A phenylalanine in a loop of PaaD, a bacterial subunit of ring-1,2-phenylacetyl-CoA epoxidase, is the most distinctive residue of the site addressed by this 64-residue helical minibinder. All structures and effects described here come from computation rather than experiment.

Target sequence: MINEEMVWQALNEVKDPEIPVVSVVEMGLINSVEIEGNHVVVNMTPTFAGCPALHIMRDEICARLAELGAEATVNFVFDPPWTSDRIQESAREKMKTIGLAPPARHGGLIEVDMLGVVACPYCGSDNTNMESPFGTTICRAIYYCHNCKQSFEKFKAL

Starting binder sequence: SKEELFREAERMYLRILELWDQGKYREAKRVEKEFLKFIHKNFNKEEEFELERIVVRIFIEFYQ

Folding the sequences together gives this model.
Amino acid sequence: MINEEMVWQALNEVKDPEIPVVSVVEMGLINSVEIEGNHVVVNMTPTFAGCPALHIMRDEICARLAELGAEATVNFVFDPPWTSDRIQESAREKMKTIGLAPPARHGGLIEVDMLGVVACPYCGSDNTNMESPFGTTICRAIYYCHNCKQSFEKFKAL
Amino acid sequence: SKEELFREAERMYLRILELWDQGKYREAKRVEKEFLKFIHKNFNKEEEFELERIVVRIFIEFYQ
């Protein structure tokens, strides 16, 4: 018998292909799940308009739920829109372990992310600047830390 | 011209989205690498910020 706890546990095993240390659940990508017998509807929200990894995550979600005996339907939804405030604190710490600055918390004021201070994930200094809005993937930006003299990437927020 | 460079970047970005939507993930990653090389070669910092705003609009339109 498939229940909500089993579904959320399975979803928490699905990793973001661009940030494999964190799950789609930890990133706040899952808006809701609906269970009807062995059919599961997952509503997920894209994190950033320029990141095309959604289809990989959908396919992995479907595969993991199939291991439970479920037929999954995954919808991409934009209401409510994803915000960086949805990222769990554990995911933010995991991002720093791989030198990726997490997006700022905005409290619902997303428009200030591009103006916000980005702390260096290596040394914690606020003395940083954006070098490019296009990093090694289109979901990341390139920054430079003037304190420790290292470049790092920042995960872009909507 | 700079207009032509922007139009080419926009075409490459849209192609990336189309390939992802078609499940052609390996090909999409290849075009993404070409796109990023094209951007860093042909655009200065201010122009990259302008392109960022444009690709966000394209993404939203593609999925909405």
């Amino acid at each position: 018998m498939i229940n909500e706890e089993m579904v959320w546990q399975a979803l928490n095993e699905v990793k973001d292909p661009e940030i494999p240390v964190v799950s789609v659940v930890e990133m706040g990508l899952i808006n809701s799940v609906e269970i009807e017998g062995n059919h599961v509807v997952v509503n997920m929200t894209p994190t950033f308009a320029g990141c095309p990894a959604l289809h990989i995550m959908r396919d992995e979600i479907c595969a993991r739920l199939a291991e439970l005996g479920a037929e999954a339907t995954v919808n991409f939804v934009f209401d409510p829109p994803w915000t960086s405030d949805r990222i769990q604190e554990s995911a933010r710490e995991k991002m720093k372990t791989i030198g990726l600055a997490p997006p700022a918390r905005h409290g619902g004021l997303i428009e200030v992310d591009m103006l916000g201070v980005v702390a260096c994930p290596y040394c914690g200094s606020d003395n940083t600047n954006m070098e490019s809005p296009f990093g090694t993937t289109i979901c990341r930006a390139i920054y430079y830390c003037h304190n420790c003299k290292q470049s790092f990437e920042k995960f872009k927020a909507l | 011209s700079k207009e032509e460079l922007f139009r080419e970047a926009e075409r490459m970005y849209l192609r990336i989205l189309e390939l992802w939507d078609q499940g052609k993930y390996r090909e999409a990653k290849r075009v993404e690498k070409e796109f990023l090389k094209f951007i860093h070669k042909n655009f200065n910092k201010e122009e990259e910020f302008e392109l960022e705003r444009i690709v966000v609009r394209i993404f939203i339109e593609f999925y909405q």

That phenylalanine, target F134, is initially surrounded by side chains from binder helices 2 and 3, while binder W20 and Y25 reach target P52 and H55. Each mutant is compared with the baseline, the best design up to that point.

The substitution of L to F at position 36, in helix 2, is predicted to be harmful. The leucine rests against target F134 and T137. The ring adds target T136 and I138, but binder F59 loses target F48, so the extra bulk may disturb the fit elsewhere.

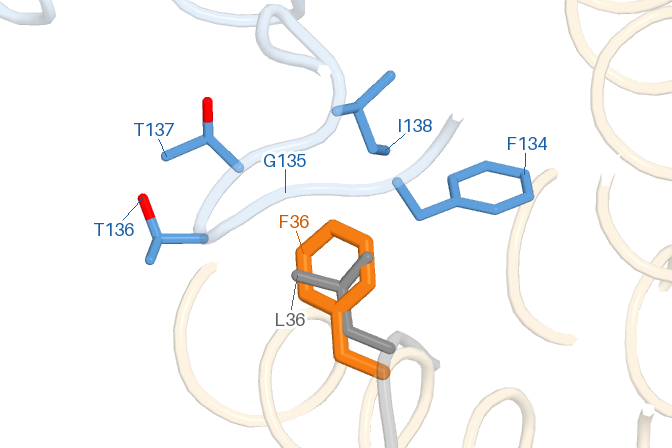
L to F at position 36 beside target F134 to I138, with the old side chain gray, the new one orange and target residues blue. In every panel, a dashed line is a polar contact in that particular model; the text goes by what most predictions agree on, which may be fewer bonds.

Combining L to K at position 17 with E to T at position 32 lowers the ranking. In a different pose, the helix 1 lysine hydrogen-bonds to the backbone of target F134, where leucine had no stable partner. The helix 2 threonine loses the glutamate's packing and backbone hydrogen bond with target I138. Neither substitution can be blamed individually.

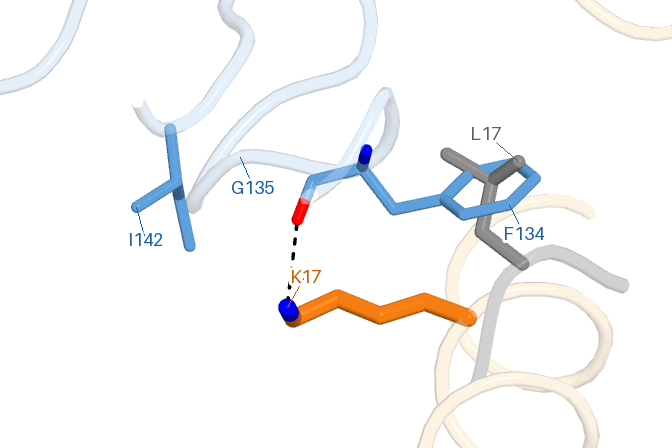
L to K at position 17 near target F134, G135 and I142, with the old binder overlaid on the new pose.

With D to K at position 21, in helix 1, computed binding goes up. Neither side chain holds a lasting target contact, although binder E52 gains target M114 and binder V56 gains target I110 and E111. The charge reversal may act indirectly, but the contacts do not show how. This mutant becomes the baseline.

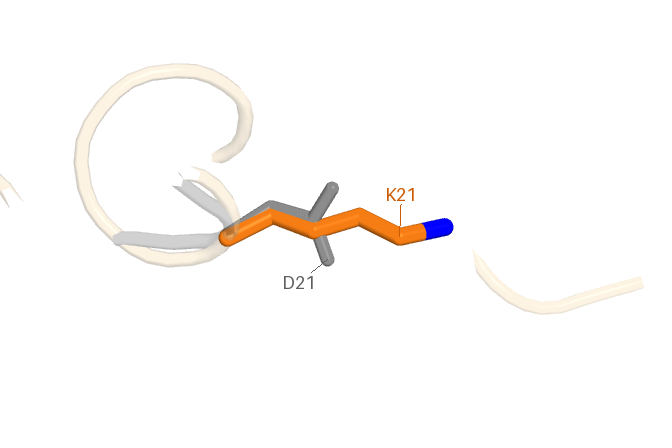
D to K at position 21, with the old binder overlaid on the new pose and no target residue near enough to draw.

H to F at position 40, in helix 2, is predicted to diminish binding. Both rings lie against target F134, but only histidine can hydrogen-bond to its backbone. That polar contact is probably what is missed.

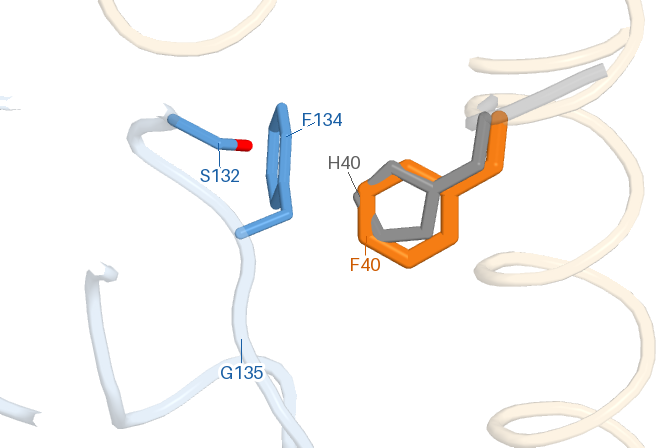
H to F at position 40 beside target S132, F134 and G135.

A mutant with I to L at position 39 and Y to S at position 63 ranks about level with the baseline. Leucine preserves helix 2's contact with target F134, while the short serine in helix 3 gives up target P81. Binder Y13 and I16 gain packing elsewhere, so small effects may cancel. Neither substitution is kept.

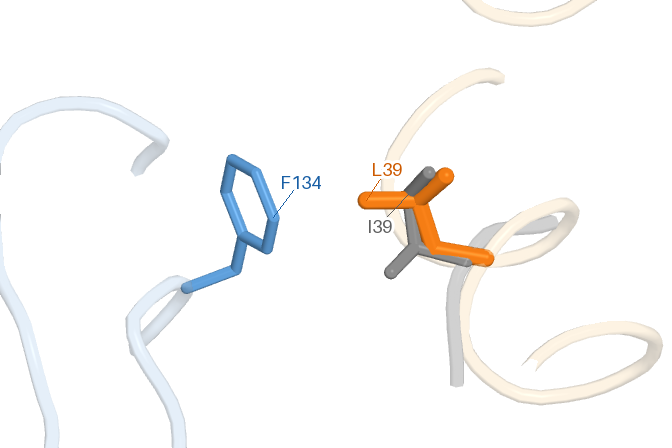
I to L at position 39 beside target F134.

H to L at position 40 ranks far worse, and the complex can no longer be modelled reliably. Like phenylalanine, leucine cannot form the hydrogen bond to the backbone of target F134. It also lacks a flat ring, which may explain the larger penalty.

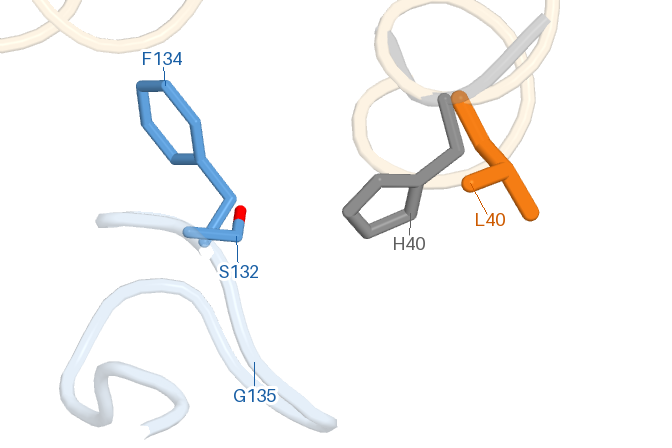
H to L at position 40, overlaid on the earlier pose, beside target S132, F134 and G135.

L to A at position 17 is predicted to be harmless. In this baseline the leucine touches target F48, and alanine still does, while binder Y13 and F59 pick up target F48 and L158, respectively. A large side chain seems unnecessary in this pose, but with no gain the leucine stays.

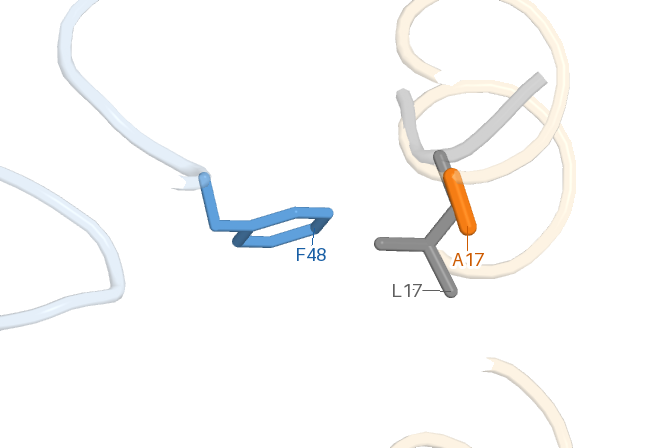
L to A at position 17 beside target F48.

For E to L at position 48, in helix 3, computed binding is essentially unchanged. Leucine gives up a hydrogen bond to target S132 but still covers P133 and F134. The pose shifts, bringing binder I16 and L17 onto target P52 and taking binder W20 off target P46, T47 and F48. The hydrogen bond appears dispensable, and the baseline stands.

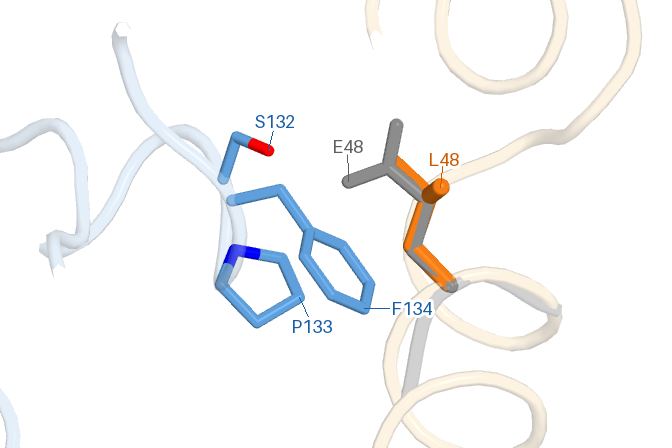
E to L at position 48 beside target S132, P133 and F134, with the old binder overlaid on the new pose.

E to V at position 52, also in helix 3, leaves the ranking about the same and is not adopted. The glutamate forms a salt bridge with target K156 and touches M114 and P133. Valine loses the bridge but packs more widely, adding target I110 and F134, which plausibly compensates.

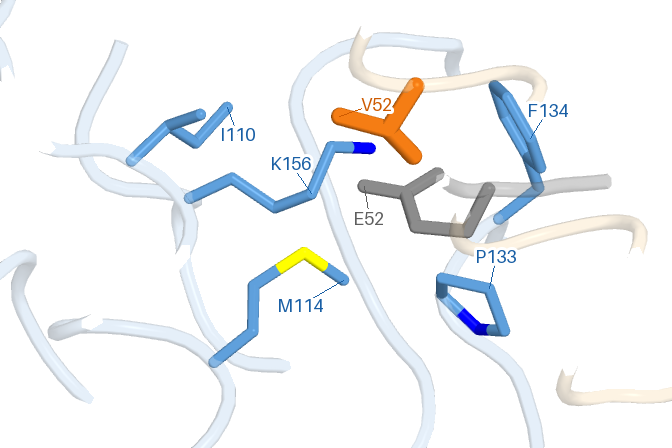
E to V at position 52 among target I110, M114, P133, F134 and K156.

L to K at position 36 is predicted to be very harmful, leaving the binder without a dependable placement. The baseline leucine sits against target F134, T137 and I138. A charged amine is probably costly to bury on this largely nonpolar surface.

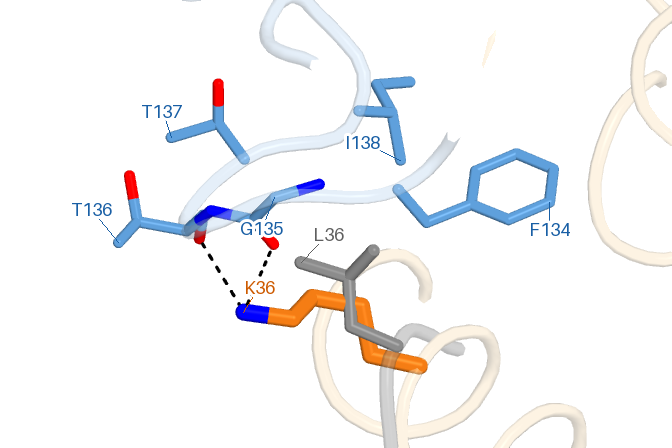
L to K at position 36 beside target F134 to I138.

With E to K at position 52, computed binding goes down. The salt bridge to target K156 gives way to two neighbouring positive charges, and binder V56 loses target I110 and E111. Since valine removes the bridge without penalty, repulsion is the likelier cause.

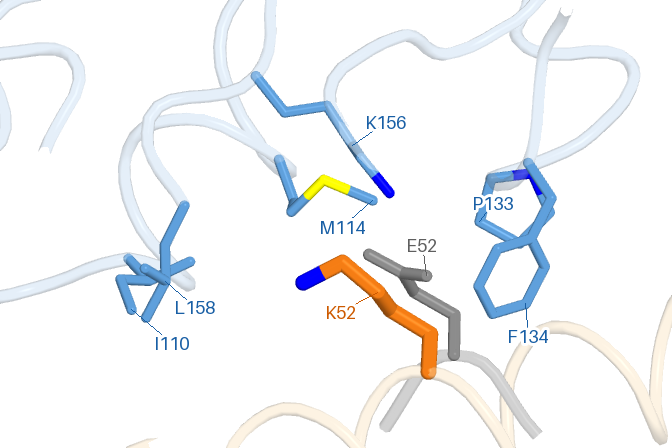
E to K at position 52 near target P133, F134 and K156.

E to M at position 48 ranks neither higher nor lower and is set aside. Like leucine, methionine keeps target P133 and F134 without bonding to S132. The pose again shifts, moving binder W20 to target P52. Position 48 seems to accept either an acidic or a nonpolar chain.

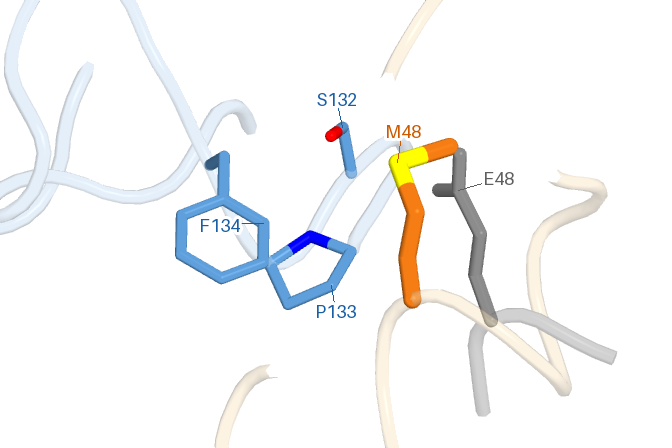
E to M at position 48 beside target S132, P133 and F134, with both side chains shown.

E to Y at position 32 ranks much lower, with no trustworthy model of the complex. The glutamate lies against target T137 and I138 and hydrogen-bonds to the I138 backbone. A bulky, rigid ring probably cannot reproduce that fit, an inference consistent with the decline of the earlier double mutant that also removed this glutamate.

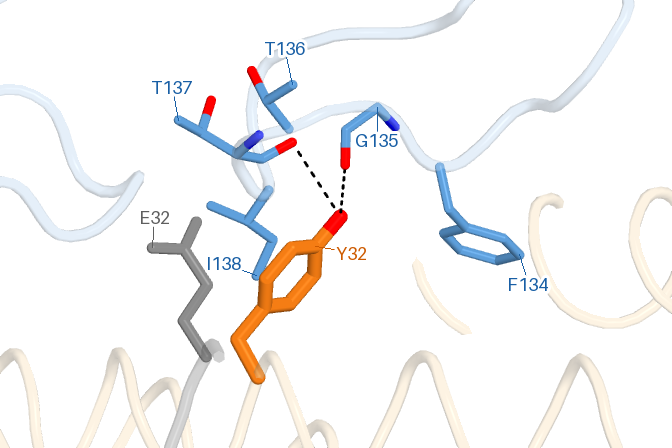
E to Y at position 32 beside target F134 to I138.

W to E at position 20, in helix 1, is predicted to boost binding greatly. The tryptophan lies on target P46, T47, F48 and G50. In a shifted pose, the glutamate touches target P52 and A53 and hydrogen-bonds to the backbone of L54, H55 and I56, as well as the H55 side chain. A carboxylate suits such a site, because the first turn of a helix exposes unpaired backbone NH groups.

Binder Y13 also bonds to the backbone of target G50, and binder I16 and L17 reach target P52. Those same contacts arose with leucine at position 48 without benefit, which points to the glutamate's own bonds as the source of the gain. This mutant is the new baseline.

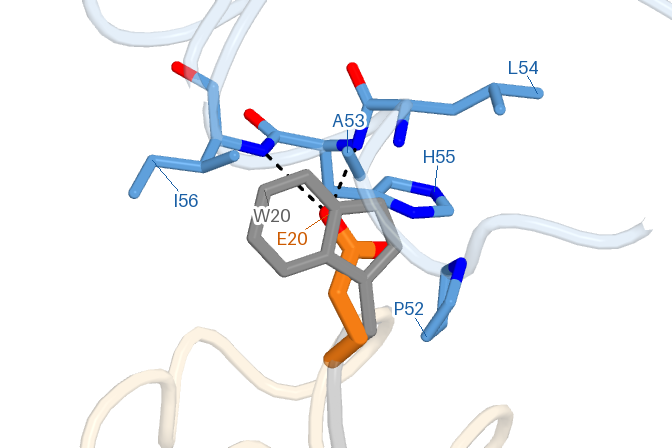
W to E at position 20 beside target P52 to I56, with the old binder overlaid on the new pose.

L to I at position 36 is predicted to be neutral, so leucine is retained. Isoleucine keeps target F134 and T137 and exchanges T136 for I138. Together with the phenylalanine and lysine results, this suggests a preference for a medium-sized aliphatic chain.

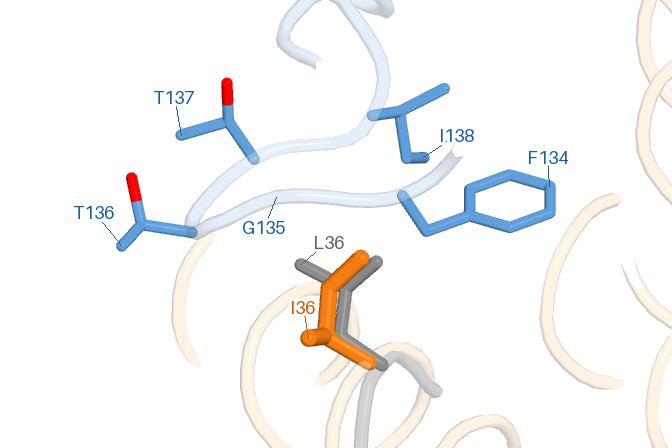
L to I at position 36 beside target F134 to I138.

E to L at position 48 together with E to L at position 52 is predicted to be helpful. The bond to target S132 and the salt bridge to K156 are lost. Binder L48 covers target P133 and F134, binder L52 meets target I110, F134 and K156, and binder F49 gains target M114. A more continuous nonpolar face is a plausible reason. Leucine at 48 was neutral on an earlier baseline and leucine at 52 is untested alone, so the credit belongs to the pair, and both are carried forward.

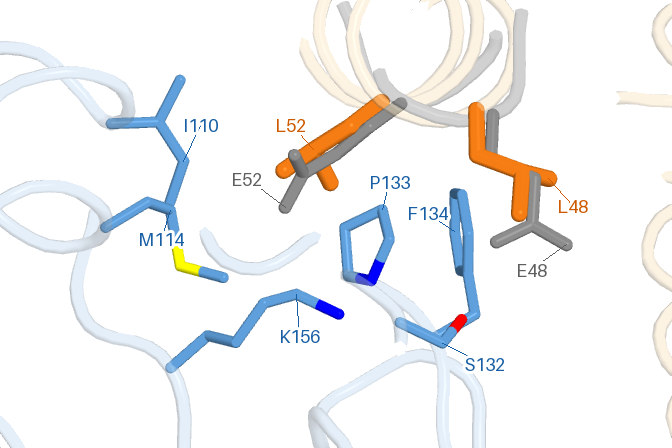
E to L at positions 48 and 52 among target I110, M114, S132, P133, F134 and K156.

E to F at position 20 ranks worse. The ring touches target P52, A53 and I56 but forms none of the glutamate's hydrogen bonds, and new contacts from binder Y63 to target H55 and F76 do not make up for it. With the tryptophan result, this suggests that the site rewards a hydrogen-bond acceptor over aromatic bulk.

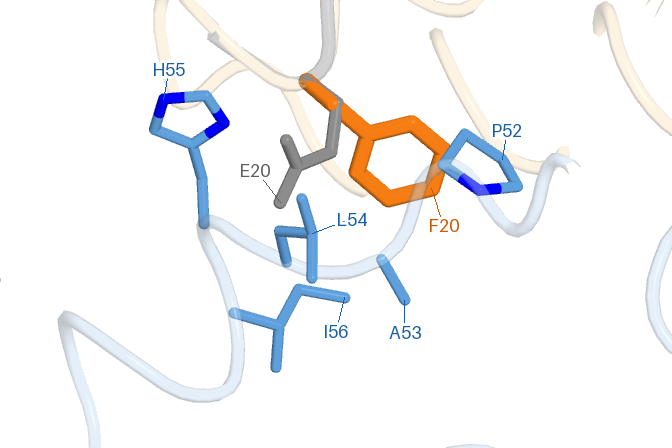
E to F at position 20 beside target P52 to I56.

The best design overall carries W to E at position 20, D to K at position 21, and E to L at positions 48 and 52. It ranks far higher than the start, and its interface is predicted with confidence.

Final binder sequence: SKEELFREAERMYLRILELEKQGKYREAKRVEKEFLKFIHKNFNKEELFELLRIVVRIFIEFYQ

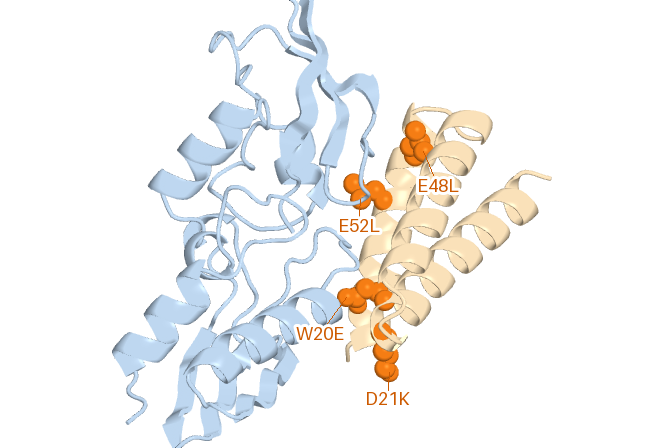
The final complex, with the target pale blue, the binder pale orange and the substituted side chains as orange spheres.

For this target, the predictions favor a nonpolar shell around its P133 and F134, held by polar contacts to exposed backbone. The shell includes binder positions 36, 39, 48, 49, 51 and 52, with leucine or isoleucine preferred at 36 and leucines paired at 48 and 52. The favored polar residues are binder E20 at the start of the target's L54 to I56 helical turn, binder H40 at the backbone of target F134, and binder E32 at the backbone of target I138. Binder K21, which touches target H55 in the final model, is preferred to aspartate. The predictions argue against aromatic rings at binder positions 20, 32 and 36, purely nonpolar replacements at 40, and lysine either in the shell at 36 or next to target K156 at 52.